Interviewer: What is the target, and where is the site?

Designer: It is an archaeal HTH arsR-type domain-containing protein. The site spans helices and loops, mixing hydrophobic and charged side chains. All structures and binding effects here are computed, not measured.

Interviewer: The target sequence is: MRNDMGMSLGKADKIILKLLTMSERALSTYEIAKKLNLSWATANVHCYKLMSLGAISGRNEEVKIGMRRIVWTLTDAEMQKEKEDVSL

The starting antibody Fv is: VH: QVQLKESGPGLVAPSQSLSITCTVSGFNFELRHYHWVRQPPGKGLEWLGMMTLYDETYYNSALKSRLSISKDNSKSQVFLKMNSLQTDDTAMYYCASSGKGKFAPIYYWGQGTSVTVSS VL: DIVMTQSPSSLAMSVGQKVTMNCKSSQSLFDSNSQKNILAWYQQKPGQSPKLLIYFASTRASGVPDRFIGSGSGTDFTLTISSVEAEDLADYFCQQYYSPIRTFGGGTKVEIK

Here is the predicted structure of the unmutated complex.
């Protein structure tokens, strides 16, 4: 039974989505955790859940030579290209 | 095959309440904002309110005291309730959706349901 | 609330002519962070639901023909149909979505004579 991808958004998912919706820039997992008073591990789990649902996108960003972090943004509402009828 | 379909009472007596249900299919119901928009016969579009994907509501300021929007994620349904109807509330009522972003325009519309307020 | 004013309220054009309609907002719709003007245009053909034409003031929605051109910034916006066709008979509405409280303009009715 495949139910992990169809599960409802929980409270942490919604507050992360709201933060990213209102943010002027991409935020790292650390920044999300700090702004929302979550552990890094909790923020990380929820960011990856949200990415798997197609709600947010992560990209690697080099902070310094050899130091990378993942920054998160909403998967943009490129709503025009997500038409379900493509599967005719 | 995104579909939003409104179901409402058709005819309502003055001073009564209106309840309309929007049933949604074809995308992830929880990852969208939902809007209600009405259009009196021969007139323009009037935005009524929005339910955000993070459970906040916003309402047309002139109508706020009479409006309530709610949703049921398990049924993929959005609800509009409007109190104290008068004849000038006669309109086509549309359910609509926008994407999850801060600046997401409405891009899926239901067919609308006609509501007439008459004695 | 942000007030949206459209002009003209109606117009009639022959096929092939250029149609221009205007939309003004009571405050700027420019978002400095995204560098976008948060303004949409909708088309509503007789007997149909509205359809998104333009968002971010100038970006055409998927499937919208190139003859539909959105322009403007700040408080003044224009929808142009470069060479109108019979199927463009419709009401056209602008909408600001800068505020969580959305507002539509009053509409411009385009008729084909």
């Amino acid at each position: 039974m495949r139910n992990d991808m169809g599960m409802s958004l929980g409270k942490a998912d919604k507050i992360i989505l709201k933060l990213l919706t209102m943010s002027e820039r991409a935020l790292s997992t650390y920044e999300i955790a700090k702004k929302l008073n979550l552990s890094w591990a909790t923020a990380n789990v929820h960011c990856y859940k949200l990415m798997s649902l197609g709600a947010i996108s992560g990209r690697n960003e080099e902070v310094k030579i050899g130091m990378r972090r993942i920054v998160w943004t909403l998967t943009d509402a490129e709503m025009q290209k997500e038409k379900e009828d493509v599967s005719l | 095959q995104v579909q939003l379909k409104e179901s409402g009472p058709g005819l309502v007596a003055p001073s009564q309440s209106l309840s309309i249900t929007c049933t949604v299919s074809g995308f992830n119901f929880e990852l969208r904002h939902y809007h209600w928009v009405r259009q009196p016969p021969g007139k323009g579009l009037e935005w009524l309110g929005m339910m955000t994907l993070y459970d906040e509501t916003y309402y047309n300021s002139a109508l706020k005291s009479r409006l309530s929007i709610s949703k049921d994620n398990s049924k993929s349904q959005v609800f509009l309730k409007m109190n104290s109807l008068q004849t000038d509330d006669t309109a086509m009522y549309y359910c609509a959706s926008s994407g999850k972003g801060k600046f997401a325009p409405i891009y899926y519309w239901g067919q609308g349901t006609s509501v007439t307020v008459s004695s | 609330d942000i007030v949206m004013t459209q002009s003209p309220s109606s117009l009639a054009m022959s096929v092939g002519q250029k149609v221009t309609m205007n939309c003004k907002s009571s405050q700027s719709l420019f978002d400095s962070n995204s560098q976008k003007n948060i303004l949409a245009w909708y088309q509503q053909k007789p007997g149909q639901s509205p359809k998104l034409l333009i968002y971010f003031a100038s970006t055409r929605a998927s499937g919208v023909p190139d003859r539909f051109i959105g322009s403007g910034s700040g408080t003044d916006f224009t929808l142009t149909i470069s060479s109108v066709e019979a199927e463009d008979l419709a009401d056209y509405f602008c909408q600001q979505y800068y505020s969580p409280i959305r507002t539509f303009g009053g509409g411009t009715k385009v008729e084909i004579k």

Designer: Numbering runs sequentially along each chain. Antibody residues carry VH or VL; all others are the target's. Each mutant builds on the baseline, the best design so far.

Interviewer: What do you predict for VH Lys100Ile, in CDR-H3?

Designer: Probably stronger engagement, so it becomes the baseline. Lysine touches Ala55 and Thr75 and hydrogen-bonds to the Thr75 backbone. Isoleucine sits against Ala55 and Leu74, suggesting this patch suits a hydrophobic side chain. The pose shifts, loosening some CDR-H2 contacts.

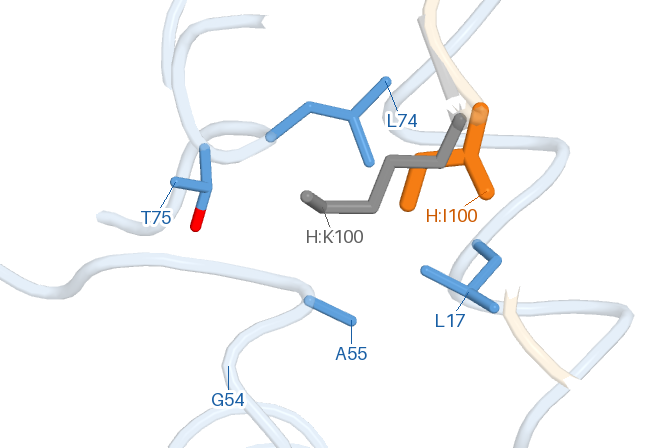
VH Lys100Ile near Ala55, Leu74 and Thr75, with the old side chain gray, the new orange and target residues blue. Throughout, dashed lines are the polar contacts of just the one model drawn; only those that persist from model to model count as bonds in the text.

Interviewer: Does VH Leu31Phe, in CDR-H1, damage the interface?

Designer: Yes, binding likely suffers, so leucine stays. Both residues touch the target's Leu9, Leu53 and Ala55, but the ring may be too bulky. The pose shifts and, despite gains elsewhere, VH Tyr54 loses Lys14 and VH Ile100 loses Leu74.

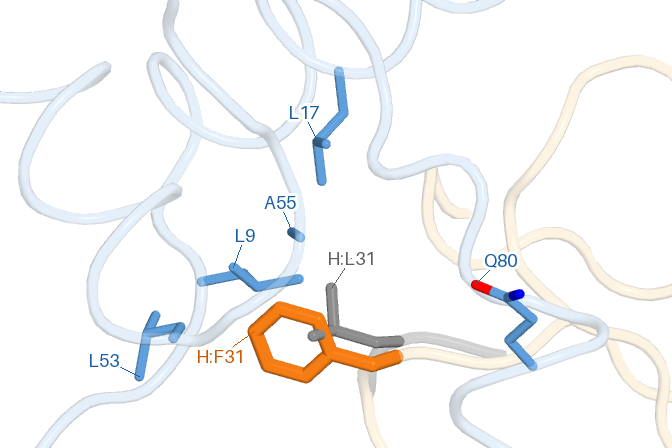
VH Leu31Phe beside the target's Leu9, Leu53 and Ala55.

Interviewer: Is VH Tyr108Ala, in CDR-H3, an upgrade?

Designer: More of a predicted sidegrade, and the baseline stands. Tyrosine hydrogen-bonds to Asp85 and the Lys81 backbone, while alanine makes no lasting contact. Those bonds apparently add little.

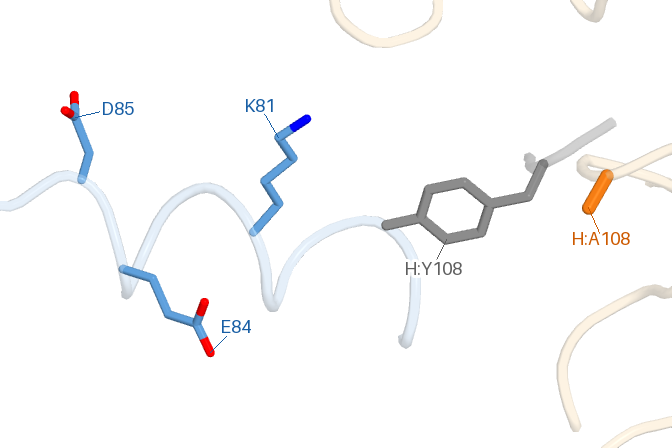
VH Tyr108Ala near Lys81 and Asp85.

Interviewer: Does VH Ile100Val leave binding unchanged?

Designer: No, predicted binding goes down, so isoleucine stays. Valine keeps Ala55 but touches Gln80 instead of Leu74. Being a carbon shorter, it may fill this patch less well.

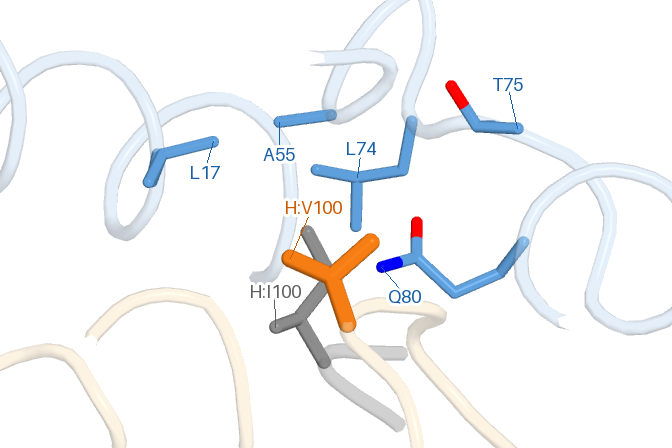
VH Ile100Val with Ala55, Leu74 and Gln80.

Interviewer: Assume VH Gly101Ile and VL Ala61Ile are introduced together. Is binding predicted to drop?

Designer: No, it's predicted to rise, and both join the baseline. In CDR-H3, glycine only grazes Thr21 and Leu74, whereas isoleucine rests on Leu74 and Asp76. In CDR-L2, alanine brushes Glu78, whereas isoleucine reaches Met79. VH Ile100 loses Leu74, but CDR-H2 gains contact with Leu17. Added hydrophobic packing plausibly helps, though neither substitution can be credited alone.

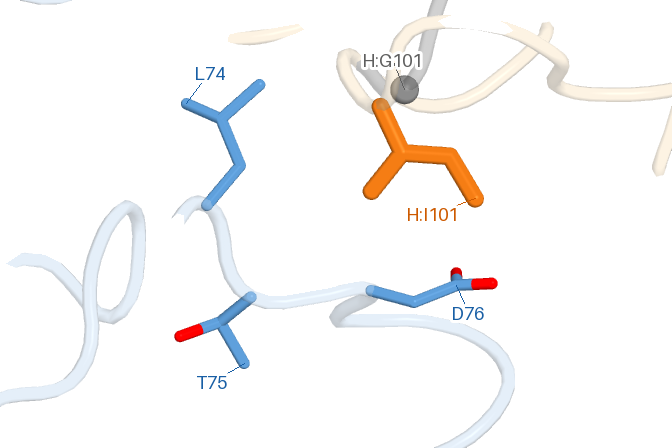
VH Gly101Ile beside Leu74, Thr75 and Asp76.

Interviewer: Does VH Phe27Leu with VL Ser62Pro improve binding?

Designer: Predicted binding is neither better nor worse, so neither is kept. In CDR-H1, leucine gives up a faint contact with Met5. In CDR-L2, proline still touches Glu82 but, lacking an amide hydrogen, loses serine's backbone hydrogen bond to it. Neither interaction seems essential.

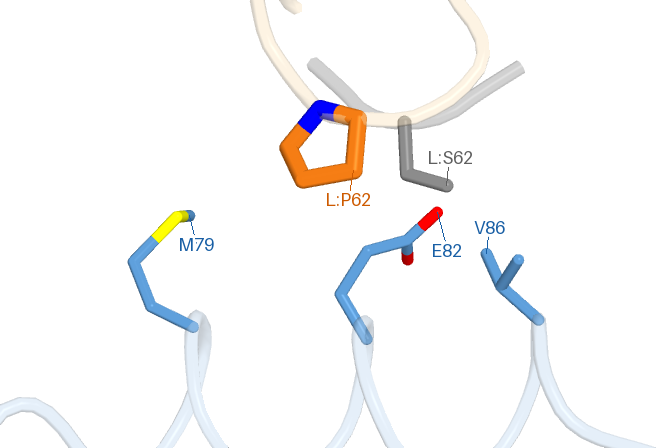
VL Ser62Pro near Met79 and Glu82.

Interviewer: What do you expect from VH Leu53Val with VH Tyr54Arg, in CDR-H2?

Designer: Probably far weaker engagement, and the pair is dropped. In the baseline, the leucine touches Leu17, while the tyrosine lies along Lys14, Leu17 and Lys18 and hydrogen-bonds to Thr21 and the helix backbone. The mutant has no reliable pose. Arginine may be repelled by the lysines, but this pair can't separate the causes.

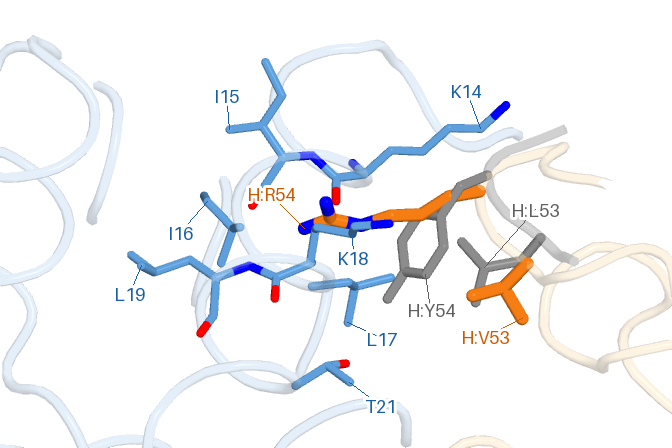
VH Tyr54Arg and VH Leu53Val laid onto the earlier pose, near Lys14, Leu17, Lys18 and Thr21.

Interviewer: Would VH Phe103Tyr, in CDR-H3, harm the interface?

Designer: No, binding likely holds, and the baseline stands. Neither ring consistently touches the target, so the added hydroxyl has no evident partner there.

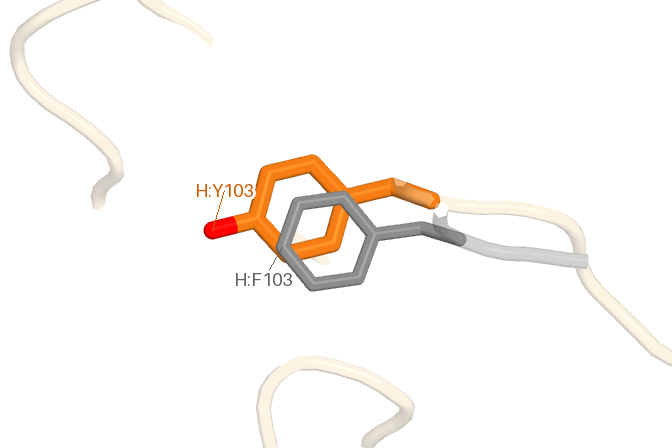
VH Phe103Tyr, with no target residue close enough to draw.

Interviewer: Is VH Ile101Tyr an upgrade?

Designer: No, a predicted downgrade, so isoleucine stays. Tyrosine also touches Leu74 and Asp76, but VH Tyr54 loses Lys14 and its hydrogen bond to the Leu17 backbone. The larger ring may disturb how the neighboring loop sits.

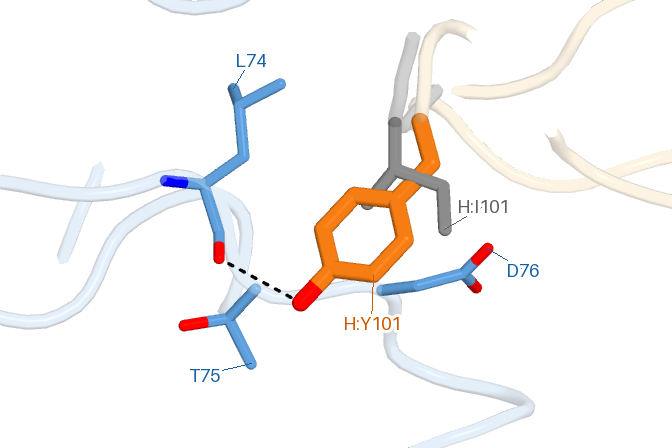
VH Ile101Tyr beside Leu74, Thr75 and Asp76.

Interviewer: Does VH Leu53Val alone leave binding unchanged?

Designer: No, predicted binding goes up, and this becomes the baseline. Valine keeps the Leu17 contact, and its smaller size may let CDR-H2 settle closer: VH Asp55 now nestles against Lys14, and VH Glu56 against Lys18. VH Tyr54 loses hydrogen bonds to Leu17 and Thr21, and VL Ile61 loses Met79. The result points to VH Tyr54Arg as the likely problem in the earlier pair.

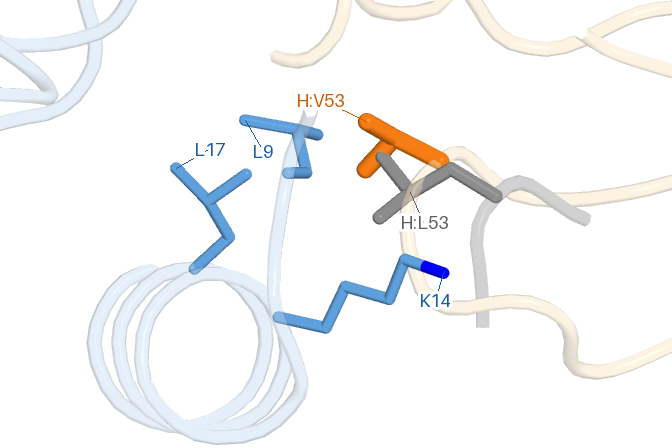
VH Leu53Val near Leu9, Lys14 and Leu17.

Interviewer: Suppose VH Ser97Asp and VH Ala104Ser go into CDR-H3. Is a drop predicted?

Designer: No, binding is predicted to stay level, and neither is kept. VH position 97 makes no steady contact either way. The new serine hydrogen-bonds to Asp76, which alanine cannot reach, and nearby tyrosines gain bonds too, while VH Leu31 loses Ala55. The new bonds may merely replace bonds to water.

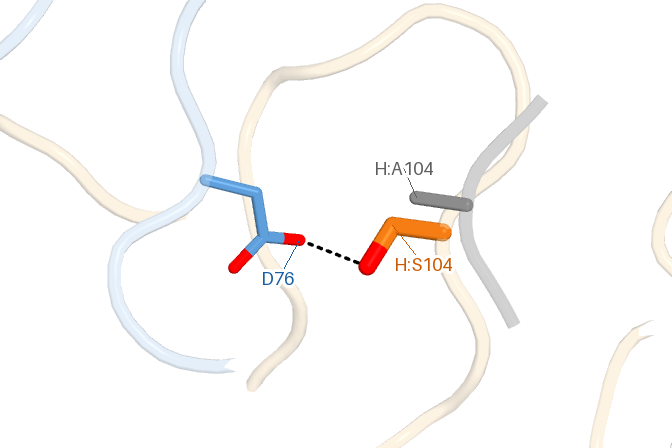
VH Ala104Ser beside Asp76.

Interviewer: Does VH Tyr107Arg, in CDR-H3, represent an improvement?

Designer: No, it is computed to be about equal, so tyrosine stays. Both lie against Glu78 and Met79, and arginine shows no salt bridge despite the nearby acids. Either large side chain seems to serve.

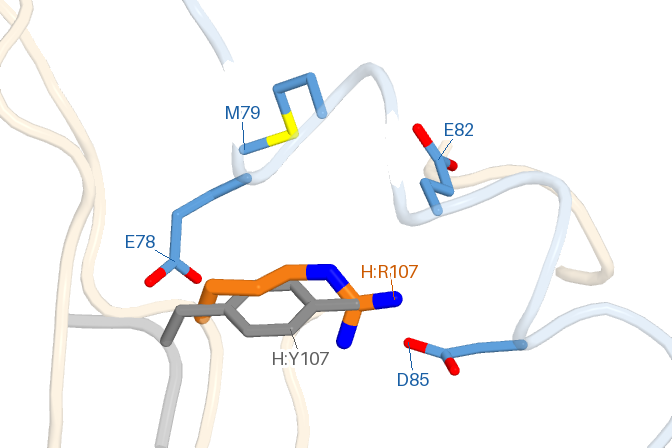
VH Tyr107Arg among Glu78, Met79, Glu82 and Asp85.

Interviewer: How should VH Gly99Glu, in CDR-H3, affect engagement?

Designer: It is probably far weaker, so glycine stays. Glycine only skims Glu78. Glutamate forms a salt bridge with Lys18 and contacts Met22 and Ser87, but in a different pose. Its bulk, or its charge near Glu78, may disfavor the original arrangement.

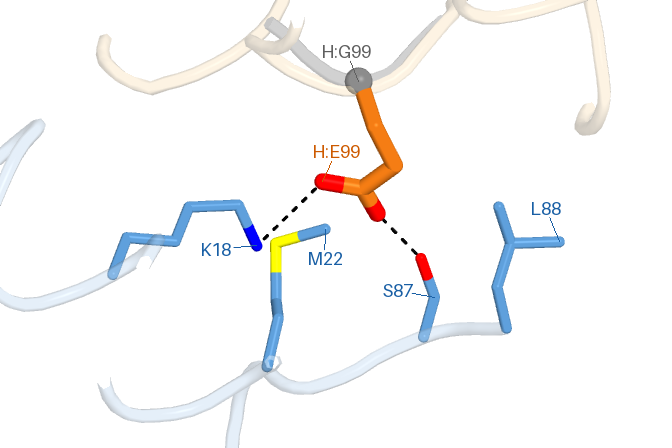
VH Gly99Glu near Lys18, Met22 and Ser87, with the old binder laid onto the new pose.

Interviewer: Do VH Lys102Asn and VL Tyr55Met together damage the interface?

Designer: Yes, binding likely suffers, and both are dropped. In CDR-H3, asparagine trades lysine's salt bridge with Glu24 for contact with Thr21. In the VL framework, methionine touches Met79 as tyrosine does. The lost charge pair is a plausible cause, but neither substitution is isolated.

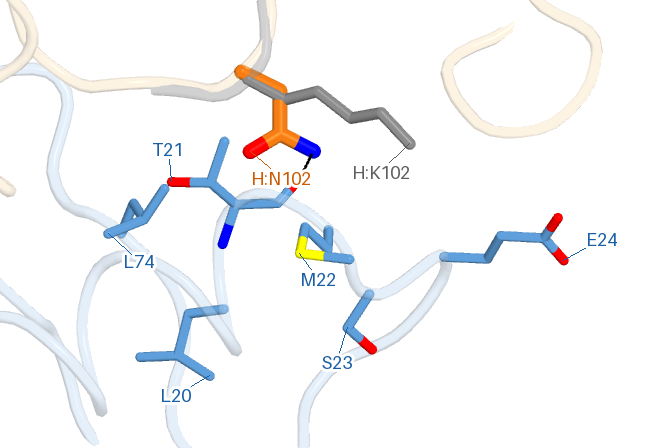
VH Lys102Asn near Thr21 and Glu24.

Interviewer: Is VH Gly99Asp an upgrade?

Designer: No, a large predicted downgrade, and glycine stays. The pose changes again, replacing the faint Glu78 contact with a Lys18 salt bridge and contact with Met22. A shorter acid is no remedy, though size, charge and lost backbone flexibility all remain possible causes.

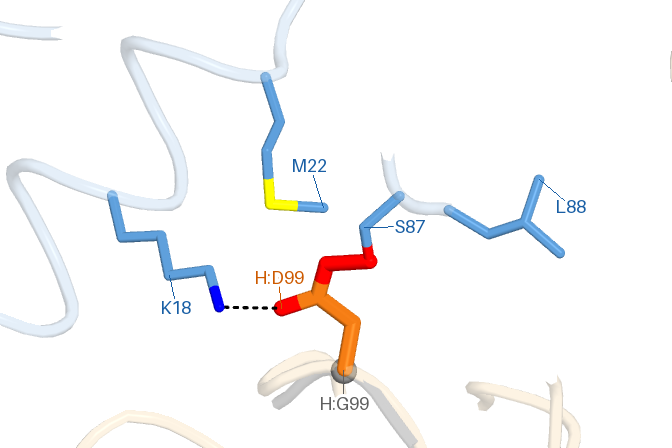
VH Gly99Asp near Lys18 and Met22, with the old binder laid onto the new pose.

Interviewer: Does VH Asp55Glu, in CDR-H2, leave binding unchanged?

Designer: Yes, essentially unchanged in the predictions, so aspartate stays. Both touch Lys14 and form a salt bridge with it. The flexible lysine presumably accommodates either length.

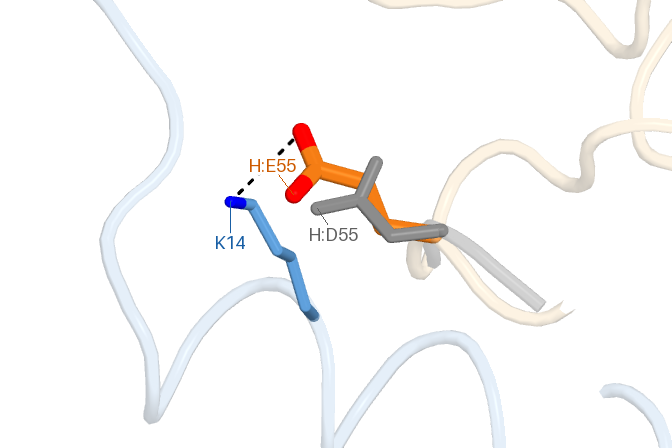
VH Asp55Glu beside Lys14.

Interviewer: Which design is best overall?

Designer: The one carrying VH Leu53Val, VH Lys100Ile, VH Gly101Ile and VL Ala61Ile. It is predicted to bind far better than the start, with a confidently modelled interface.

Its sequence is: VH: QVQLKESGPGLVAPSQSLSITCTVSGFNFELRHYHWVRQPPGKGLEWLGMMTVYDETYYNSALKSRLSISKDNSKSQVFLKMNSLQTDDTAMYYCASSGIIKFAPIYYWGQGTSVTVSS VL: DIVMTQSPSSLAMSVGQKVTMNCKSSQSLFDSNSQKNILAWYQQKPGQSPKLLIYFASTRISGVPDRFIGSGSGTDFTLTISSVEAEDLADYFCQQYYSPIRTFGGGTKVEIK

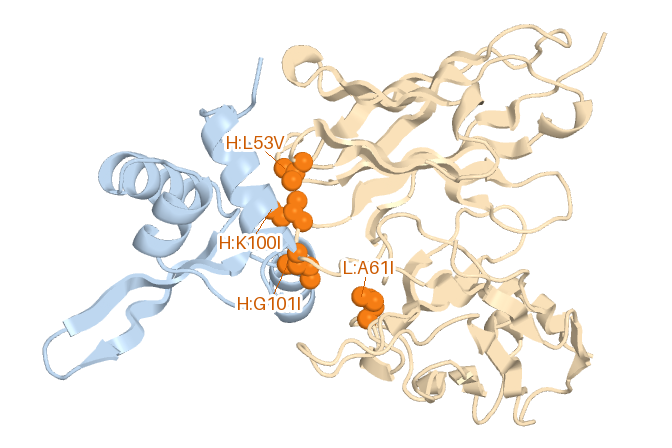
The whole final complex, with the target pale blue, the binder pale orange and side chains that differ from the start as orange spheres.

Interviewer: So what does this target want from a binder?

Designer: The predictions favor aliphatic side chains of the right size on its hydrophobic patches: VH Leu31 at Leu9, Leu53 and Ala55, VH Val53 at Leu17, VH Ile100 at Ala55 and VH Ile101 at Leu74. VL Ile61, which ends up against Glu82, belongs to the best design, though its own contribution is unknown.

Around that core, they favor VH Tyr54 along Lys14 and Lys18, with acids at VH 55 and 56 pairing with those lysines. VH Lys102 opposite Glu24 is probably worth keeping, as is a large side chain at VH 107 against Glu78 and Met79.

They disfavor aromatic rings at VH 31 and 101, shortening VH Ile100, probably arginine at VH 54, and especially acids in place of VH Gly99. Adding or removing hydrogen bonds around the target's Asp76 to Asp85 makes little predicted difference.